# Nanobody design against the cation transport regulator ChaB

Target, ChaB from Oscillatoriaceae (possibly one domain of the protein): MAVKLEDLSPEVREQLTDGSEQYFLAAFNSAYENGMDEESAMNVAWNSLGVNFEKGQDGKWHKKPEEPGIHYKAVTSGGN

Starting nanobody, numbered sequentially along the chain: QVQLVESGGGLVQAGGSLRLSCAASGSTFSLSFLGWYRQAPGKQRDFLAVIFFNGGESYADSVKGRFTISRDNAKNTAYLQMNSLKVEDTAVYYCAAMDFTEDLKMYWGQGTQVTVSS

A model of the two together, with the target as the first chain:
Amino acid sequence: MAVKLEDLSPEVREQLTDGSEQYFLAAFNSAYENGMDEESAMNVAWNSLGVNFEKGQDGKWHKKPEEPGIHYKAVTSGGN
Amino acid sequence: QVQLVESGGGLVQAGGSLRLSCAASGSTFSLSFLGWYRQAPGKQRDFLAVIFFNGGESYADSVKGRFTISRDNAKNTAYLQMNSLKVEDTAVYYCAAMDFTEDLKMYWGQGTQVTVSS
Repeated sequence: MAVKLEDLSPEVREQLTDGSEQYFLAAFNSAYENGMDEESAMNVAWNSLGVNFEKGQDGKWHKKPEEPGIHYKAVTSGGN
Repeated sequence: QVQLVESGGGLVQAGGSLRLSCAASGSTFSLSFLGWYRQAPGKQRDFLAVIFFNGGESYADSVKGRFTISRDNAKNTAYLQMNSLKVEDTAVYYCAAMDFTEDLKMYWGQGTQVTVSS
């Protein structure tokens, strides 16, 4: 049976934001269903976050910044 | 897609050592973990070790202290150093990977035979 967000400890859940919780769960469940023990599957899940997320100073995993060029079209043109 | 090719298997006496290699190919190797599993005839496939691109590693309890996983990111290759081999280590050894940028599913090599004689 797949592990759900509610099955994670509060300490783990508090660290996951910006969609990282679904990515974490997907990586954990894939590893666990393929025979890794729980500890190793947790390690896979934590390490999977480093691809698209980074841990901030608040102790939470946030989506990595996009290139600055993408933002200037949406934000700076609204300066009227 | 990821393709995995194992090598380095063979026959070895109990107490001996063997080093397996897993050459990975594909445009996303730097974003995968690499791991090792083994399967003896009639048994389930067993997890042994995993190593991440950043160098983090984890081991199954049954092989801690005897097996060491490592990787060479420049060669897209992972290694499993197996020391103090026992007859019960006899199995087909599989390299495995997960591509963290795609559907997060496991990819497998074809396997390499390791036979430990007493």

All structures and binding effects described here were predicted by computation, and none was measured.

Round 1. Changing Phe29 to Ser in the nanobody's CDR1 was predicted to leave binding about the same. Neither side chain made steady contact with the target, which probably explains why losing the ring mattered so little. Nearby, binder Ser32 gained a hydrogen bond to target Ser48, with no evident benefit. The starting design remained the baseline.

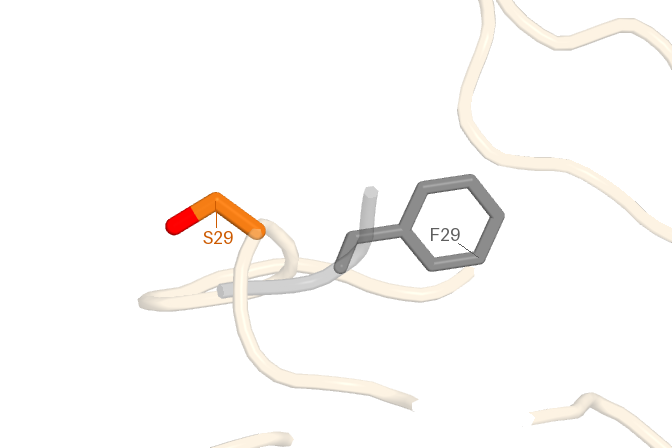
Phe29 to Ser, with the old binder laid onto the new pose and no target residue near enough to draw; close-ups show old side chains in gray, new ones in orange and target residues in blue. Throughout, dashed lines are the polar contacts of just the one model drawn; the discussion ignores those that don't recur across predictions.

Round 2. Phe33 to Tyr in CDR1, together with Ser58 to Gln in CDR2, was predicted to impair binding. Phe33 had rested against target Met36 and Val44, and Ser58 had hydrogen-bonded to target Ser40 and Asn43. The variant could not be placed on the target with confidence, so its contacts were unknown. A hydroxyl may have suited the hydrophobic patch poorly, or glutamine may have been too long, but the two effects could not be separated. Neither substitution was kept.

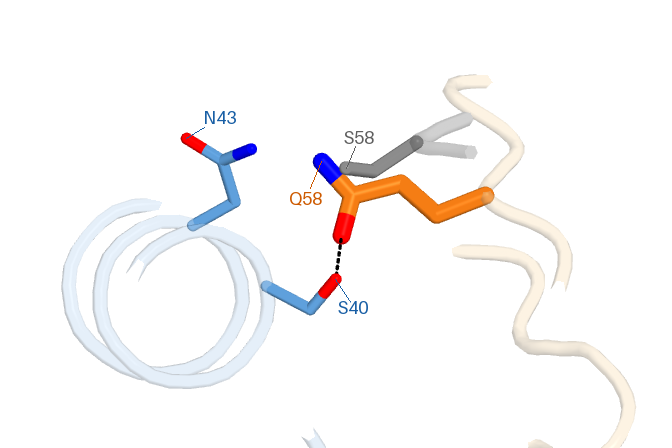
Ser58 to Gln, shown with target Ser40 and Asn43.

Round 3. Pairing Phe52 to Thr in CDR2 with Phe100 to Leu in CDR3 was predicted to make little difference to binding. Phe52 had covered target Asn43, Val44 and Asn47, whereas the smaller threonine reached only Asn47. Phe100 had lain against target Val44, Ser48 and Val51, with a backbone hydrogen bond to Tyr23; leucine touched Tyr23 and Val51. The pose shifted, bringing binder Phe53 onto target Val51 and taking binder Met98 off target Val44. This rearrangement may have compensated for the missing rings. The baseline was unchanged.

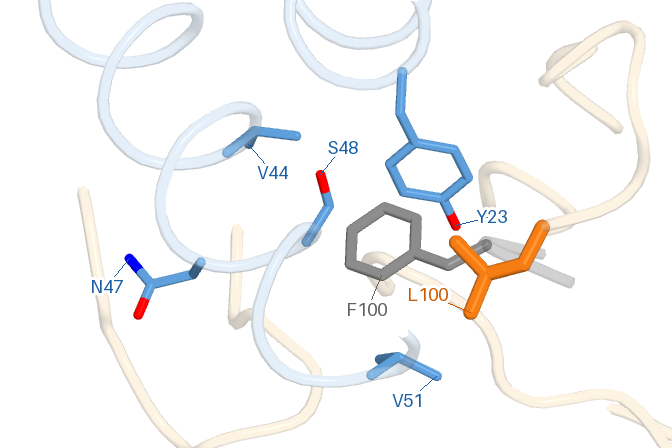
Phe100 to Leu, shown with target Tyr23, Val44, Asn47, Ser48 and Val51.

Round 4. Leu104 to Phe in CDR3 was predicted to improve binding. Leucine had sat against target Tyr23, Ala26 and Ala27, its backbone hydrogen-bonded to Ser30. Phenylalanine preserved all of this and also reached target Ser48. Alanines leave room on a helix surface, and a broad, flat ring plausibly filled that space beside the tyrosine more fully. The gain came although binder Phe100 lost its backbone hydrogen bond to target Tyr23 and binder Trp108 left target Asn34. This design became the baseline.

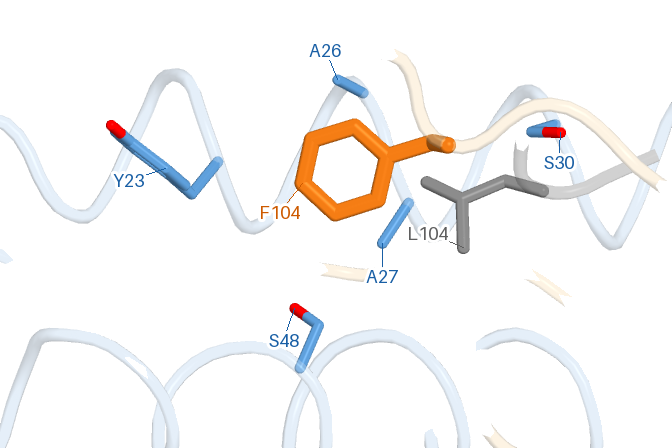
Leu104 to Phe, shown with target Tyr23, Ala26, Ala27, Ser30 and Ser48.

Round 5. With Phe100 changed to Ser, binding was predicted to stay roughly level. In the new baseline, the ring had spanned target Val44, Asn47, Ser48 and Val51, of which serine retained only Val51. The pose moved, with binder Ser32 settling against target Ser48 and binder Leu31 leaving target Val51. Despite its wide footprint, the ring at position 100 appeared dispensable. The substitution was not carried forward.

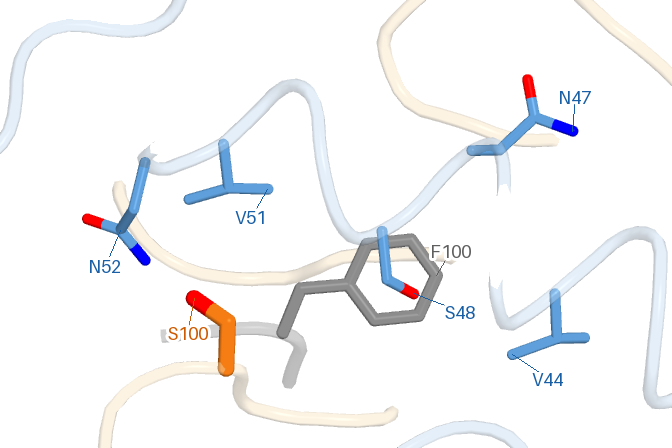
Phe100 to Ser, shown with target Val44, Asn47, Ser48, Val51 and Asn52.

Round 6. Substituting Phe104 to Glu was predicted to impair binding. Glutamate still touched target Ala26 and Ala27 and kept the backbone hydrogen bond to Ser30, but no longer reached Tyr23 or Ser48. A carboxylate is costly to remove from water, and this largely nonpolar patch probably offered little in return. Elsewhere, binder Ser32 hydrogen-bonded to target Ser48, binder Phe100 traded target Val44 and Asn47 for Tyr23, and binder Leu31 lost target Val51. Phe104 stayed.

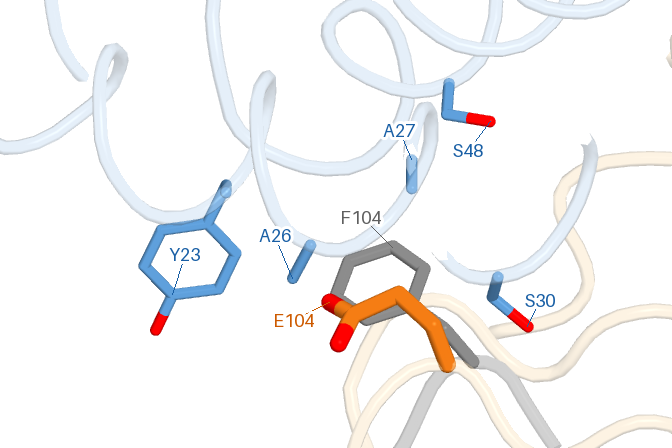
Phe104 to Glu, shown with target Tyr23, Ala26, Ala27, Ser30 and Ser48.

Round 7. Leu31 to Phe in CDR1 and Phe104 to Ile, made together, were predicted to impair binding. Leu31 had touched target Val51, but the larger ring found no lasting contact. Ile104 remained against target Tyr23, Ala26 and Ala27 while losing Ser48 and the backbone hydrogen bond to Ser30. Binder Ser58 also lost its hydrogen bond to target Asn43. Isoleucine branches close to the backbone and may have disturbed the loop, although either substitution could have been responsible. Both were discarded.

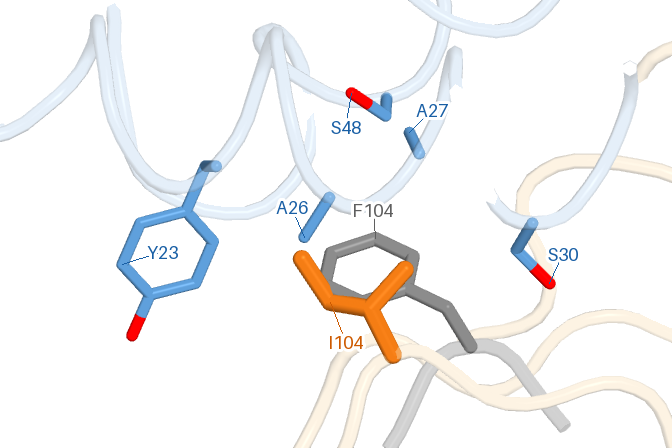
Phe104 to Ile, shown with target Tyr23, Ala26, Ala27, Ser30 and Ser48.

Round 8. Asn54 to Asp in CDR2 was predicted to have no appreciable effect on binding. Asn54 had hydrogen-bonded to target Asn47 in the starting design, but only grazed it in this baseline, as did aspartate. At such a peripheral position, the new charge could probably remain in water. The baseline kept Asn54.

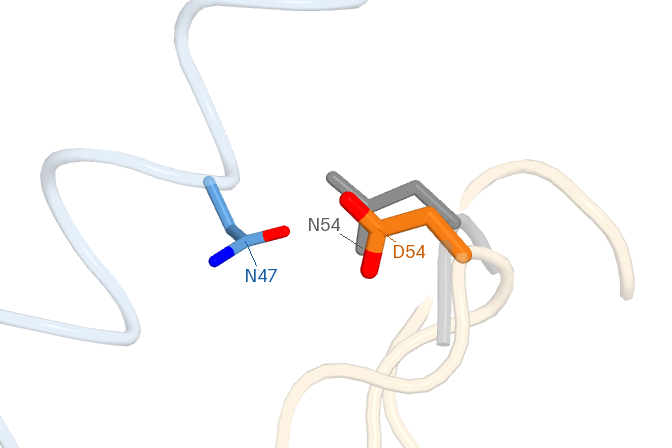
Asn54 to Asp, shown with target Asn47.

Round 9. Phe52 to Arg was predicted to impair binding severely. The ring had lain across target Asn43, Val44 and Asn47, and the arginine variant yielded no reliable pose. Since threonine had been tolerated here alongside Leu100 in round 3, loss of the ring alone seemed an incomplete explanation. More likely, a long, charged side chain fitted badly against this uncharged stretch of helix. Phe52 was retained.

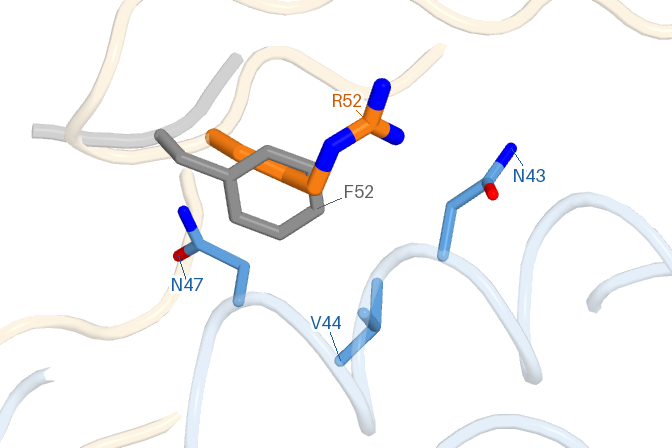
Phe52 to Arg, shown with target Asn43, Val44 and Asn47.

Round 10. Enlarging Phe100 to Trp was predicted to leave binding essentially unchanged. Tryptophan kept target Val51 but exchanged Val44, Asn47 and Ser48 for Tyr23 and Asn52, while binder Leu31 came away from target Val51. The bigger ring seemed to relocate the contact without improving it. As with serine, the position proved tolerant, and the baseline stood.

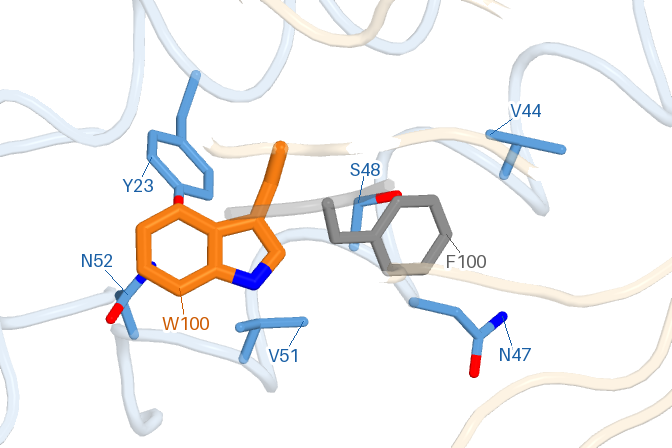
Phe100 to Trp, shown with target Tyr23, Val44, Asn47, Ser48, Val51 and Asn52.

Round 11. The substitution Phe104 to Arg was predicted to impair binding. Like glutamate, arginine held on to target Ala26 and Ala27 and the backbone hydrogen bond to Ser30, but gave up Tyr23 and Ser48. The similar result with opposite charges suggested that this patch favored nonpolar bulk, and that the backbone bond alone could not make up for losing it. Arginine was not adopted.

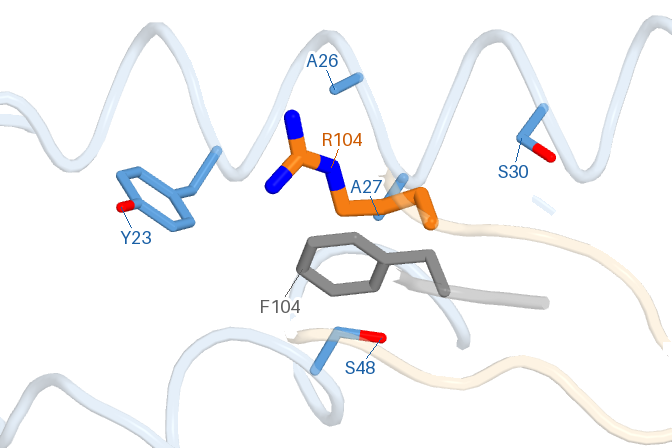
Phe104 to Arg, shown with target Tyr23, Ala26, Ala27, Ser30 and Ser48.

Round 12. Together, Met98 to Val and Phe100 to Leu in CDR3 were predicted to impair binding greatly. Methionine had stretched between target Ala27, Ser30 and Ala31 on one side and Val44 on the other, whereas the shorter valine only brushed Ser30. Leu100 contacted target Tyr23, Ser48 and Val51, without the ring's hold on Val44 and Asn47. The pose shifted, and binder Ser58 lost its hydrogen bond to target Asn43. Given the earlier tolerance at position 100, the loss of methionine's reach was the likelier cause, though it was not tested alone. The pair was dropped.

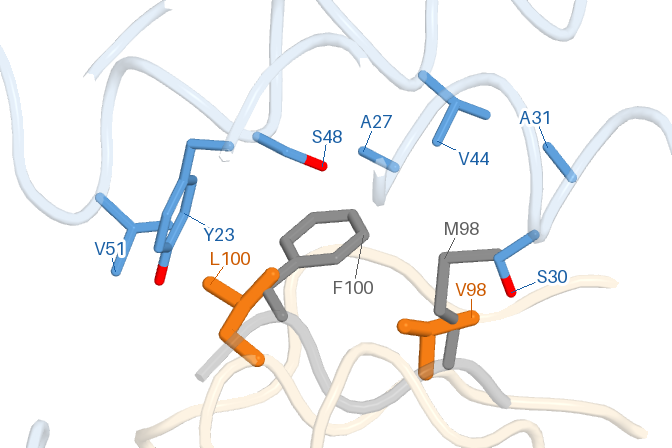
Met98 to Val and Phe100 to Leu, shown with target Tyr23, Ala27, Ser30, Ala31, Val44, Ser48 and Val51.

Round 13. Little change in binding was predicted for Tyr59 to Asn in CDR2 combined with Phe104 to Trp. Both residues at position 59 merely skimmed target Ser40. Trp104 maintained the packing against target Tyr23, Ala26 and Ala27 and the backbone hydrogen bond to Ser30, though it missed Ser48. This suggested that another aromatic ring could serve, and that the Ser48 contact was not the main advantage of phenylalanine. The baseline remained as it was.

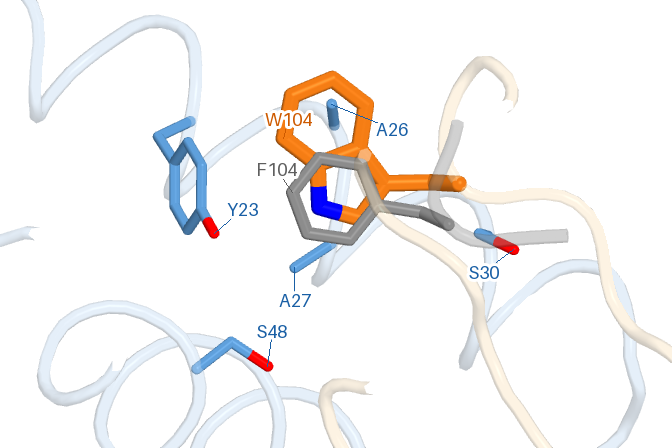
Phe104 to Trp, shown with target Tyr23, Ala26, Ala27, Ser30 and Ser48.

Round 14. Ser58 to Asn, combined with Phe100 to Ile, was predicted to improve binding. In the baseline, Ser58 had touched target Ser40 and hydrogen-bonded to Asn43. Asparagine, whose amide can both donate and accept hydrogen bonds, bonded to and rested against both residues. Ile100 touched target Tyr23 and Val51, leaving Val44, Asn47 and Ser48. Binder Ser32 gained a hydrogen bond to target Ser48, and binder Leu31 lost target Val51. The closer polar fit at position 58 was a plausible source of the gain, but neither substitution was isolated. Both entered the baseline.

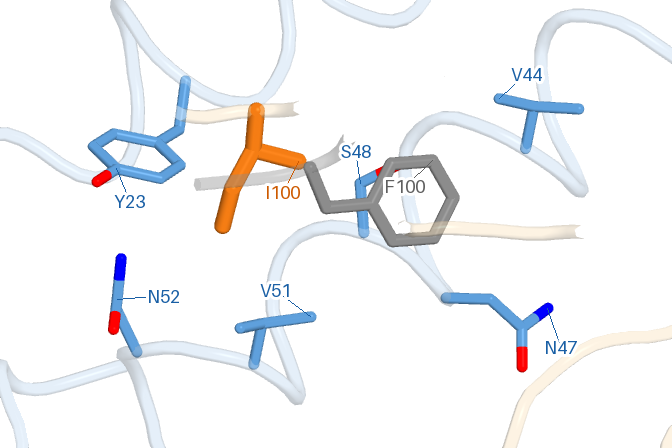
Phe100 to Ile, shown with target Tyr23, Val44, Asn47, Ser48, Val51 and Asn52.

Round 15. Changing Ser32 to Val in CDR1 was predicted to improve binding. Serine had both touched and hydrogen-bonded to target Ser48, and valine kept only the packing. Binder Ile100 also lost contact with target Tyr23, so the contacts alone did not explain the gain. Possibly valine filled the space more snugly, while the serine bond had been worth little more than a bond to water. Val32 joined the baseline.

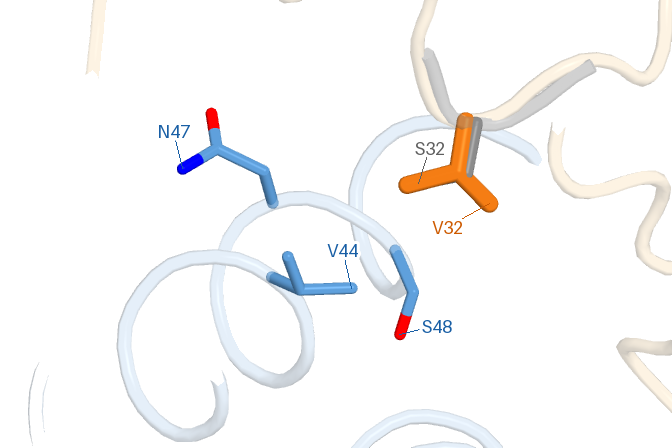
Ser32 to Val, shown with target Val44, Asn47 and Ser48.

Round 16. Val32 to Leu with Phe33 to Leu was predicted to impair binding sharply. Leu32 had no steady contact in place of valine's packing on target Ser48, and Leu33 kept target Val44 but lost Met36. In the shifted pose, binder Met98 left target Ala27. New contacts from binder Val50, Phe53 and Trp108, to target Met36, Val51 and Asn34 respectively, did not make up the difference. Shape appeared to matter as well as hydrophobicity in this part of CDR1, although the loss could not be assigned to either position. Neither substitution was kept.

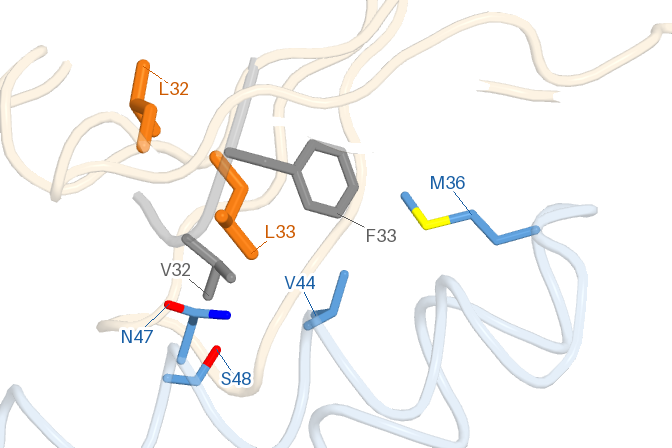
Val32 to Leu and Phe33 to Leu, shown with target Met36, Val44, Asn47 and Ser48.

The best design overall came from round 15 and carried Ser32 to Val, Ser58 to Asn, Phe100 to Ile and Leu104 to Phe. It was predicted to bind far better than the starting nanobody, with moderate confidence in the modelled interface.

Final sequence: QVQLVESGGGLVQAGGSLRLSCAASGSTFSLVFLGWYRQAPGKQRDFLAVIFFNGGENYADSVKGRFTISRDNAKNTAYLQMNSLKVEDTAVYYCAAMDITEDFKMYWGQGTQVTVSS

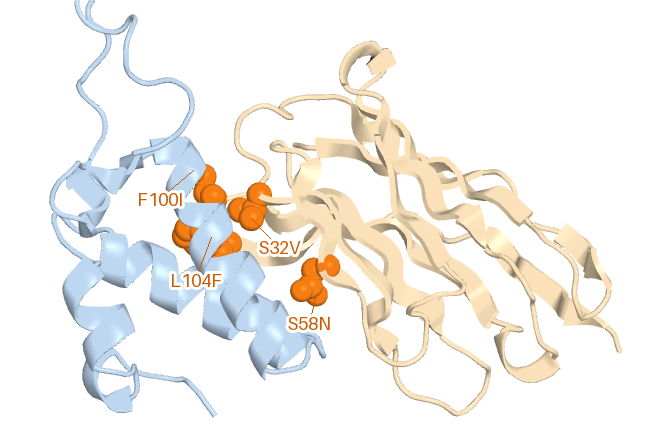
The final complex, with the target in pale blue, the binder in pale orange and the side chains that differ from the start as orange spheres.

Against this mostly helical, uncharged face of ChaB, the predictions favored well-fitted hydrophobic side chains with polar contacts around them. Binder position 104 did best with an aromatic ring over target Tyr23, Ala26 and Ala27, its backbone bonded to Ser30. The long, flexible Met98 bridged target Ala27, Ser30, Ala31 and Val44. Binder Phe33 and Phe52 also converged on target Val44, with Phe33 extending to Met36, and position 32 favored a compact valine against target Ser48. Among the polar contacts, binder Asn58 bonded to target Ser40 and Asn43, and framework Tyr37 bonded to the backbone of target Asn34. Framework Phe47 lay on target Met36 and Ser40, and binder Met106 on target Asn34, though positions 37, 47 and 106 were never varied. Binder positions 29, 54, 59 and 100 appeared permissive.

The predictions argued most clearly against charge of either sign at binder position 104 and against arginine at 52. With less certainty, because the substitutions came in pairs, they also disfavored shortening Met98, replacing Phe33, and introducing Phe31, Leu32, Gln58 or Ile104.